# Swapping side chains on a nanobody against a PemK family protein

The target is a bacterial PemK family transcriptional regulator.

Target sequence: MAARVNHGEIWLYRFKAPDKRRPVLVLSRQEAIPLLHTVMVAPVTSTIRDAPSQVVVGIDEGMKGPSAISLDHVQTVERSRLVQYVGALGPAKRREVCRALTIATGCV

Starting nanobody, numbered sequentially along the chain: QLQLVESGGGLVQAGGSMRLSCAASRNIDFDYMGWHRQAPGKQRELVAKIENGRIYYADSVKGRFTISRDNTKNTVYLQMNSLKVEDTAVYYCAAADDDDFYFYWGQGTQVTVSS

Predicted complex (target, then binder):
């Protein structure tokens, strides 16, 4: 049974191939997470672009230094492949993600 | 799931000593193990690290703090001597491999230095 995953957390996602683990932000609303075997996530990358659909995160969110959540690359993944907690967004970063999602999805 | 668990924190008088420990829940040879701290109202800062066999100390703690690892490399220690009120903070253990751009963090342990 997978560990409890919560909205707004950053977890390592384990790829099927290659066998790599990469940080992702859990986007799914809290109520949906236990009901579905999949969750919506956005990747965290060390490559920062000045894109309005990116949100910068850092050491307070579990990164070694400045990194970016990329809302243009939202994916749906199996919840069981989220294998290691890394960190979580505070309220200000959560609001930034909401704004970036509005941009990424064209909901202006 | 990997856990880092800090221990050894608490209350100590200025001039005193304290030893922090951080144990990983699995025996992993991390490229980086280190200690960071965060005082109220301040940003989290690096205190000391061992990275690829090289040791670094922040200027504010040089000569007073010593970082070390045990032979199994799954536990890191921070010996803190000549403690000052300014050392009061939550101390976090951090570990990482070179290829990762994130840290595994512990939950933190409070160190309070009273005058």
């Amino acid at each position: 049974m997978a560990a409890r995953v919560n909205h707004g957390e950053i977890w390592l996602y384990r790829f099927k191939a290659p066998d790599k683990r990469r940080p992702v932000l859990v986007l799914s609303r809290q109520e949906a997470i236990p009901l579905l075997h999949t969750v919506m996530v956005a990747p965290v990358t060390s490559t920062i672009r000045d894109a309005p659909s990116q949100v910068v995160v850092g050491i307070d969110e579990g990164m070694k230094g400045p990194s970016a959540i990329s809302l243009d690359h939202v994916q749906t993944v199996e919840r069981s492949r989220l294998v290691q907690y890394v960190g979580a967004l505070g309220p200000a970063k959560r609001r930034e993600v909401c704004r970036a999602l509005t941009i990424a999805t064209g909901c202006v | 799931q990997l856990q880092l668990v800090e221990s050894g924190g608490g209350l100590v008088q200025a001039g005193g000593s304290m030893r922090l420990s951080c144990a990983a829940s699995r025996n992993i040879d991390f490229d980086y193990m280190g200690w960071h701290r965060q005082a109220p109202g301040k940003q989290r800062e690096l205190v000391a690290k061992i990275e690829n066999g090289r040791i670094y100390y922040a200027d504010s703690v040089k000569g007073r703090f010593t970082i070390s690892r045990d032979n199994t490399k799954n536990t890191v220690y921070l010996q803190m001597n000549s403690l000052k009120v300014e050392d009061t903070a939550v101390y976090y253990c951090a570990a990482a491999d070179d290829d990762d751009f994130y840290f595994y963090w512990g939950q933190g342990t409070q160190v309070t230095v009273s005058s």

All structures and binding outcomes here are computational estimates, and none has been measured.

## 1. F101->W/F103->Y/Y104->E

These swaps replaced three aromatics in the binder's CDR3. F101 had rested against target P23, V44, T45, S46, M63 and S67, and F103 against target K64. Y104 had touched target L12 and Q84 and hydrogen-bonded to R21.

Computed binding went down sharply, and the variant could not be placed reliably on the target. Any of the swaps could have been responsible.

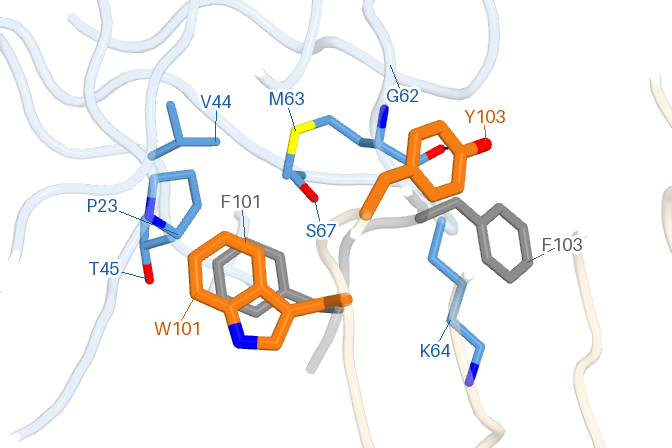
F101->W/F103->Y near target P23, V44 and K64, with old side chains gray, new ones orange and target residues blue. Each close-up shows one of several predicted models, with close polar atoms joined by dashes; a bond that most other predictions lack is treated as absent in the text.

## 2. A96->L/D97->W/F103->Y

In CDR3, A96 had grazed target K64, D97 had made a backbone hydrogen bond to it, and F103 had leaned on it.

The variant was a far poorer predicted binder, with no dependable binding geometry. All three replacements were larger, so crowding around that lysine is one possibility.

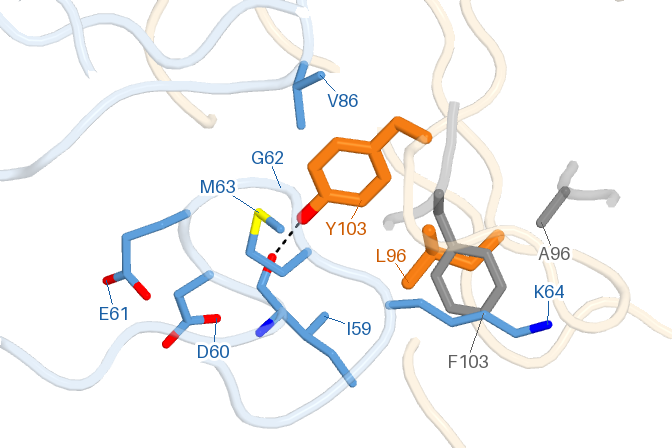
F103->Y/A96->L beside target I59 through K64.

## 3. F103->N

Besides touching target K64, binder F103 had formed a backbone-to-backbone hydrogen bond with target G62.

With asparagine there, the modelled interaction got much weaker and no clear arrangement emerged. Asparagine offers the same backbone groups, so the loss of nonpolar side-chain surface was the likely cause.

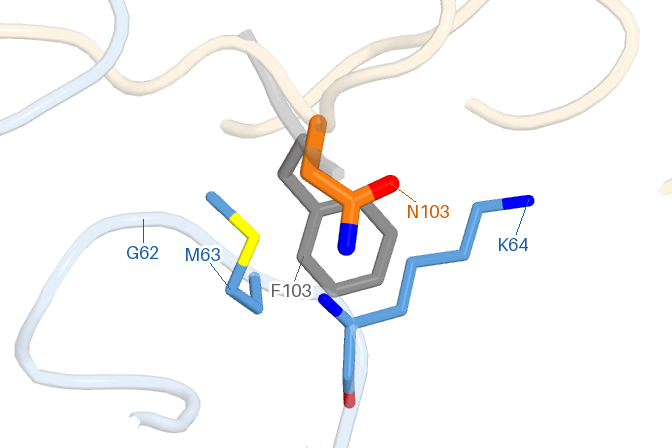
F103->N laid onto the earlier design's pose, by target G62, M63 and K64.

## 4. E51->R/F103->L

E51, in CDR2, had made no consistent target contact, while F103 had run alongside target G62 and K64.

This pair was expected to help, and it became the running best. L103 kept the backbone bond to target G62 and nestled against G62, M63 and K64. R51 touched target K64 and hydrogen-bonded to its backbone, despite their like charges.

In CDR1, D31 gained a salt bridge to target K64, and Y32 reached target I59 and K64. Framework L2 lost its bond to target Q84, and W105 its contact with target G62. Leucine may fit this stretch better than a flat ring, though the swaps' effects were not separated.

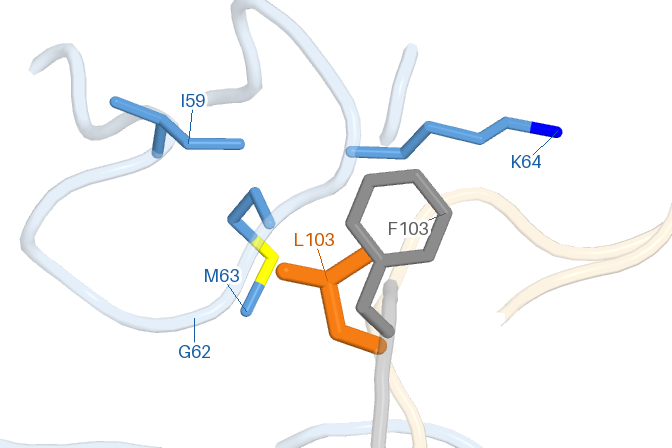
F103->L next to target I59, G62, M63 and K64.

## 5. D97->L/D98->K/D100->E

Of these CDR3 aspartates, D97 and D100 had made backbone hydrogen bonds to target K64, whereas D98 had only brushed it.

Computed binding went up, and all three swaps were carried forward. L97 and E100 preserved the backbone bonds, and K98 added its own. A less acidic loop may have presented its backbone to the lysine more favorably, but no single swap can take the credit.

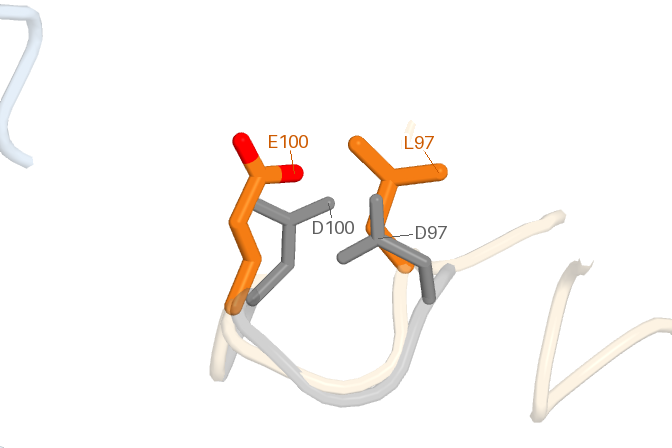
D100->E/D97->L, with no target residue near enough to be drawn.

## 6. F101->M/L103->F

Binder F101 had covered the target patch around P23 and V44, and L103 had lain along target G62 to K64.

The modelled interaction weakened greatly, leaving no trustworthy complex. Flexible methionine may have been a poor substitute for the ring, although the return of phenylalanine at 103 could also have contributed.

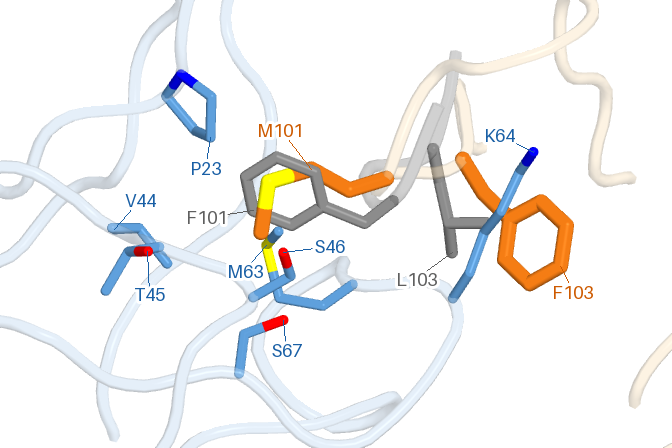
F101->M/L103->F with target P23, V44, M63 and K64.

## 7. R51->E/A96->F/K98->D

All three binder residues had engaged target K64: A96 by simple contact, K98 through a backbone hydrogen bond, and R51 by both touching and hydrogen bonding.

The result was a poorer predicted binder, and its pose shifted. F96 spread over target I59 and G62 to K64, D98 lost steady contact, and E51 sat near the like-charged target D60. Binder D29 took over the K64 salt bridge from D31, while binder K49 paired with target D60. The bulky ring may have pushed the nanobody into a less favorable position.

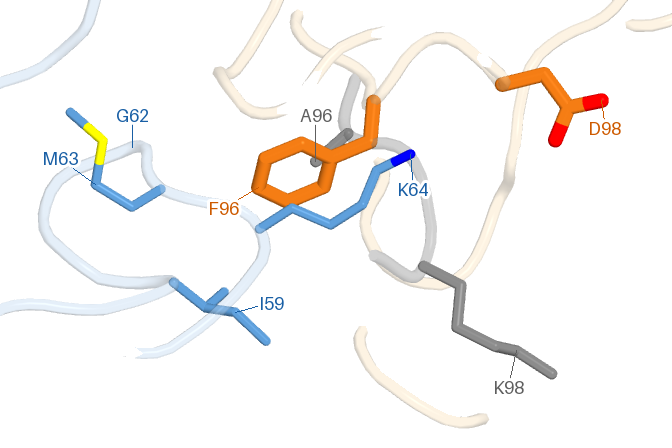
A96->F/K98->D near target I59 and G62 to K64, with the old binder laid onto the new pose.

## 8. A96->G/K98->D/F101->P

Binder A96 and K98 had both contacted target K64, and F101 had paired with that residue's backbone while covering the P23 patch.

These swaps were expected to hurt badly, and the model settled on no convincing placement. Proline lacks both an aromatic ring and a backbone NH, making it a plausible but unproven culprit.

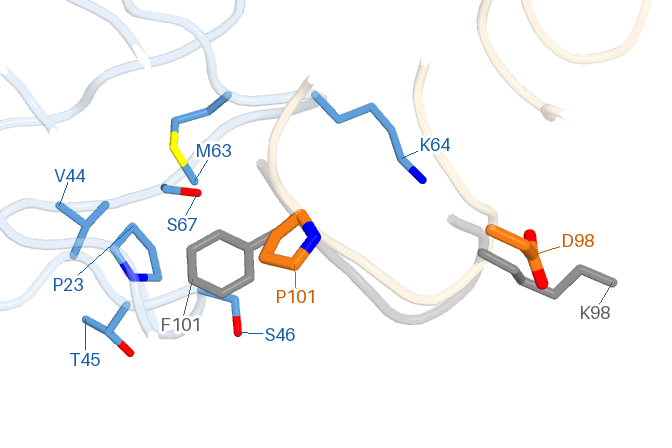
F101->P/K98->D by target P23, V44, T45 and K64.

## 9. L103->S

Binder L103 had fitted against target G62, M63 and K64.

Serine sent computed binding steeply down, and the binding mode became uncertain. As with asparagine, a small polar side chain probably could not replace the hydrophobic contact.

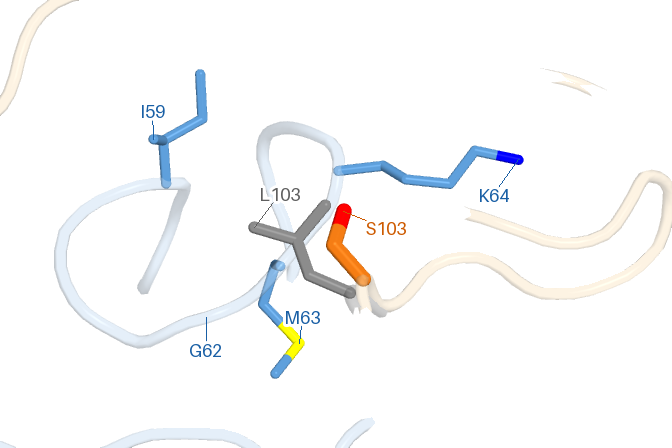
L103->S alongside target I59, G62, M63 and K64.

## 10. D31->E/L103->T

D31, in CDR1, had formed a salt bridge with target K64, which binder L103 had also touched.

The variant came out a much poorer predicted binder, without a reliable structure to inspect. Glutamate retains the charge, whereas threonine is shorter and more polar than leucine. Given the serine result, position 103 is the likelier cause.

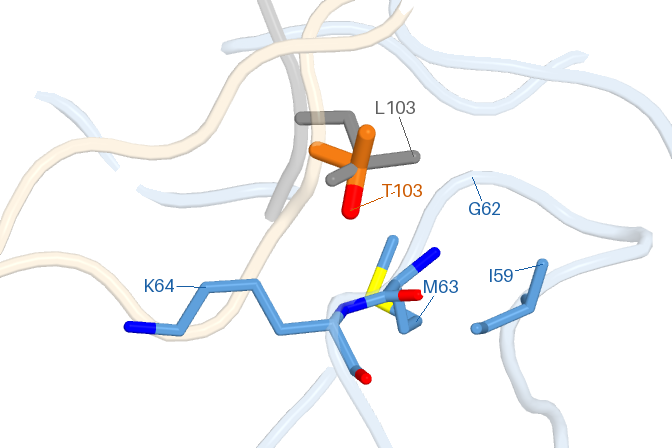
L103->T facing target I59 and G62 to K64.

## 11. R51->E/F101->P

Binder R51 and F101 had each hydrogen-bonded to the backbone of target K64, with F101 also lying across target P23, V44 and T45.

The modelled interaction got far weaker, and no well-defined complex formed. Proline at 101 again seems suspect, though the charge reversal at 51 confounds that reading.

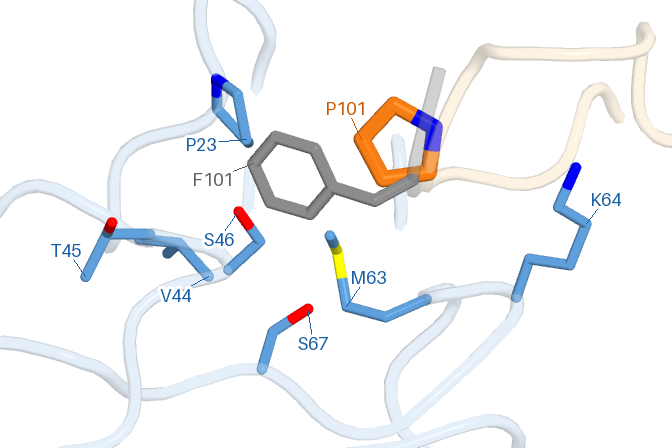
F101->P at target P23, V44, T45 and S46.

## 12. Y104->N

In the running best, Y104 at the end of CDR3 had rested against target Q84.

Asparagine made a better predicted binder and was kept. N104 hydrogen-bonded to Q84, while binder D31 lost its close packing with target K64 but retained the salt bridge. A compact amide probably suits the glutamine better than a large ring, since both amides can donate and accept hydrogen bonds.

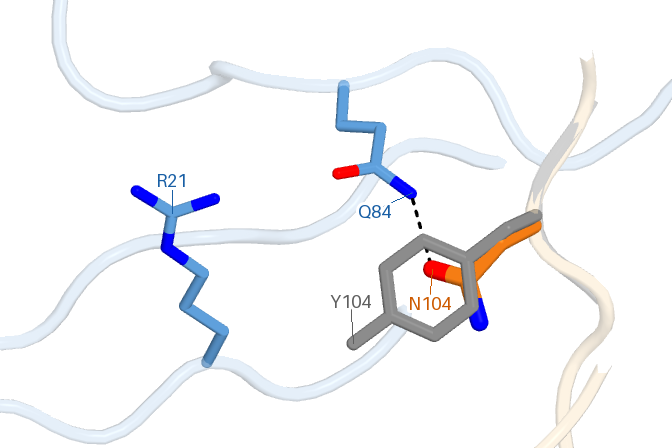
Y104->N near target R21 and Q84.

## 13. L103->S

This swap recurred with N104 in place. Binder L103 had still been lying against target G62, M63 and K64.

Computed binding again fell a long way, with no credible docking arrangement. The new hydrogen bond next door apparently did not reduce the need for a nonpolar side chain here.

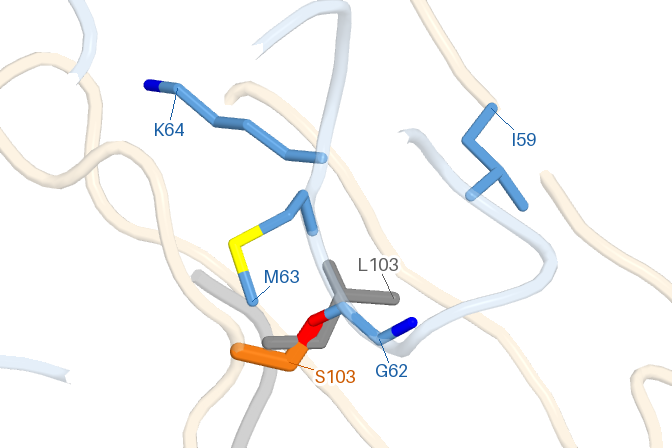
L103->S with target I59, G62, M63 and K64.

## 14. Y102->V

Y102, in CDR3, had contacted a hydrophobic cluster of target L12, P23, M63 and V86.

Valine was expected to hurt considerably. It still reached the same residues, but binder F101 lost target V44 and binder W105 stopped packing against target V86. The ring may both fill this site more fully and brace its neighbors.

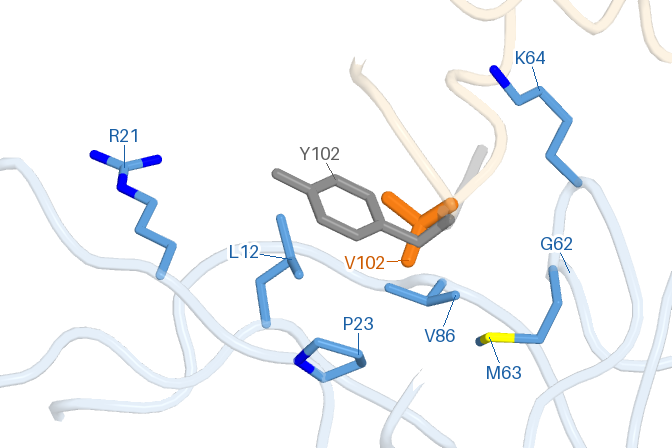
Y102->V among target L12, P23, M63 and V86.

## 15. D31->K/Y32->F/L103->F

Binder D31 had supplied the salt bridge to target K64, Y32 had touched target I59 and K64, and L103 had lined target G62 to K64.

Together the swaps left the modelled interaction much weaker. K31 made no lasting contact, F32 kept only K64, and F103 traded K64 for I59. Framework H36 lost target I59, and Q43 lost its bonds to the backbones of target D60 and A88. Binder D29 picked up a K64 salt bridge, which apparently could not offset the wider disruption.

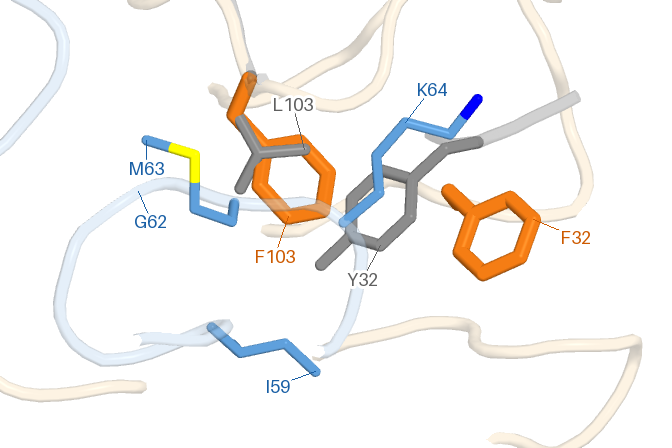
L103->F/Y32->F around target I59, G62, M63 and K64.

## 16. Y102->F

This removed only the hydroxyl from binder Y102, which had sat among target L12, P23, M63 and V86.

Computed binding was essentially unchanged, and the running best kept tyrosine. F102 touched L12 and P23 but no longer M63 or V86. Valine had retained those partners and fared far worse, suggesting that the ring matters more than the hydroxyl or the range of residues touched.

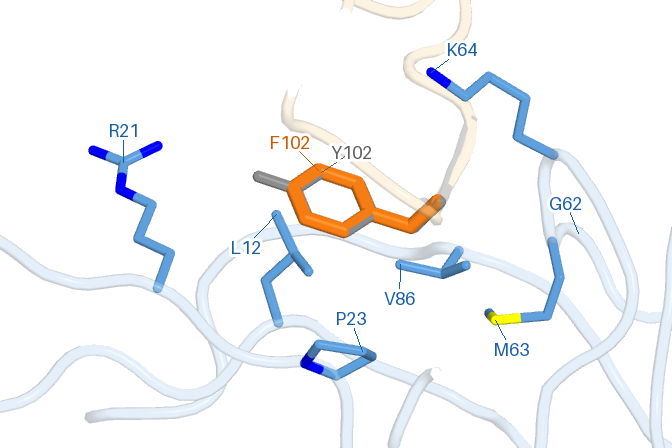
Y102->F beside target L12, P23, M63 and V86.

## 17. Y32->L/A96->V/F101->N

Binder Y32 had met target I59 and K64, A96 had met K64, and F101 had spanned target P23, V44, T45, S46 and M63.

A far poorer predicted binder resulted. N101 retained the backbone bond to K64 but otherwise touched only M63. L32 merely skimmed I59, V96 stayed against K64, and binder R51 and L97 lost their hydrogen bonds to that lysine. Uncovering the P23 patch probably contributed, although this variant did not isolate it.

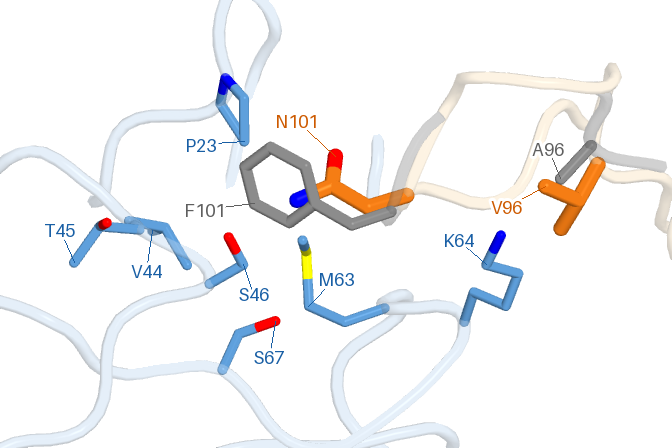
F101->N/A96->V near target P23, V44, M63 and K64.

## 18. R51->E/L97->E

Binder R51 had touched target K64 and bonded to its backbone, while L97 had made a backbone hydrogen bond to it.

The modelled interaction held about level, and neither swap was adopted. E51 had only a glancing contact with K64, and E97 kept the backbone bond. Unless their effects cancelled, both positions appear tolerant, which points toward L103 as the main contributor in variant 4.

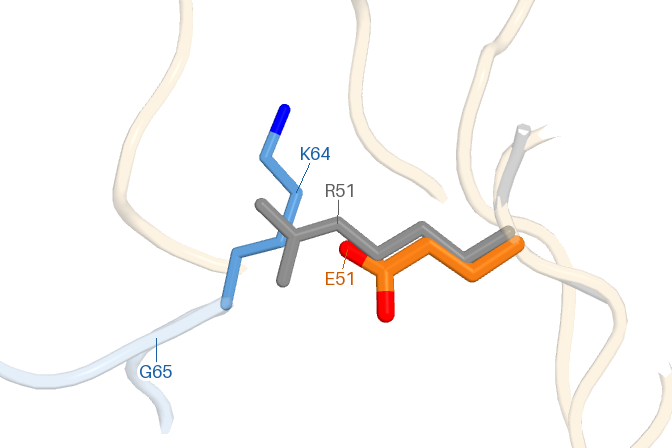
R51->E by target K64 and G65.

## 19. L103->F/N104->Y

These swaps restored two starting residues. Binder L103 had hugged target G62 to K64, and N104 had hydrogen-bonded to target Q84.

Computed binding dropped heavily. F103 kept the G62 backbone bond and touched target I59, M63 and K64, while Y104 lay against target L12 and Q84 without the hydrogen bond. The binder's N-terminus gained contact with Q84, but D31 lost its salt bridge and Y32 its hold on target I59 and K64. The larger rings may have eased CDR1 away from the target.

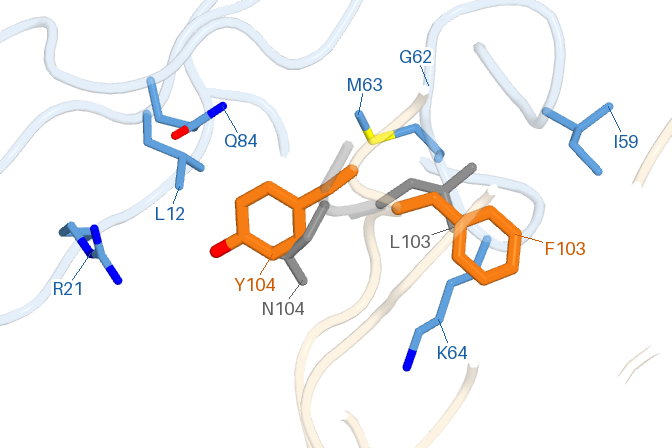
L103->F/N104->Y with target L12, I59, K64 and Q84.

## The overall best design and what the predictions favor

Variant 12 was the overall best and a far better predicted binder than the start, carrying E51->R/D97->L/D98->K/D100->E/F103->L/Y104->N.

Final sequence: QLQLVESGGGLVQAGGSMRLSCAASRNIDFDYMGWHRQAPGKQRELVAKIRNGRIYYADSVKGRFTISRDNTKNTVYLQMNSLKVEDTAVYYCAAALKDEFYLNWGQGTQVTVSS

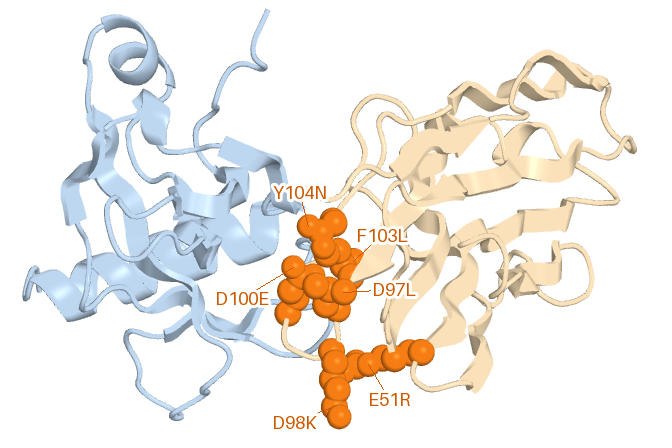
The final complex, with the target pale blue, the binder pale orange and side chains that differ from the start as orange spheres.

The predictions favor an interface carried by binder positions 101 to 103. That means phenylalanine at 101 for the target's P23 and V44 patch, tyrosine or phenylalanine at 102 for the cluster around target L12, and leucine at 103 along target G62 to K64. Beside this hydrophobic core, they prefer asparagine at 104, hydrogen-bonded to target Q84.

Target K64 is the polar hub, met by binder D31's negative charge and by backbone hydrogen bonds from CDR3. Binder Y32, H36 and L46 cover target I59, while binder positions 51 and 97 look more permissive.

The predictions argue against small polar residues at 103 and valine at 102. On the less direct evidence of combined swaps, they also disfavor replacing F101, enlarging A96 or returning a ring to 103.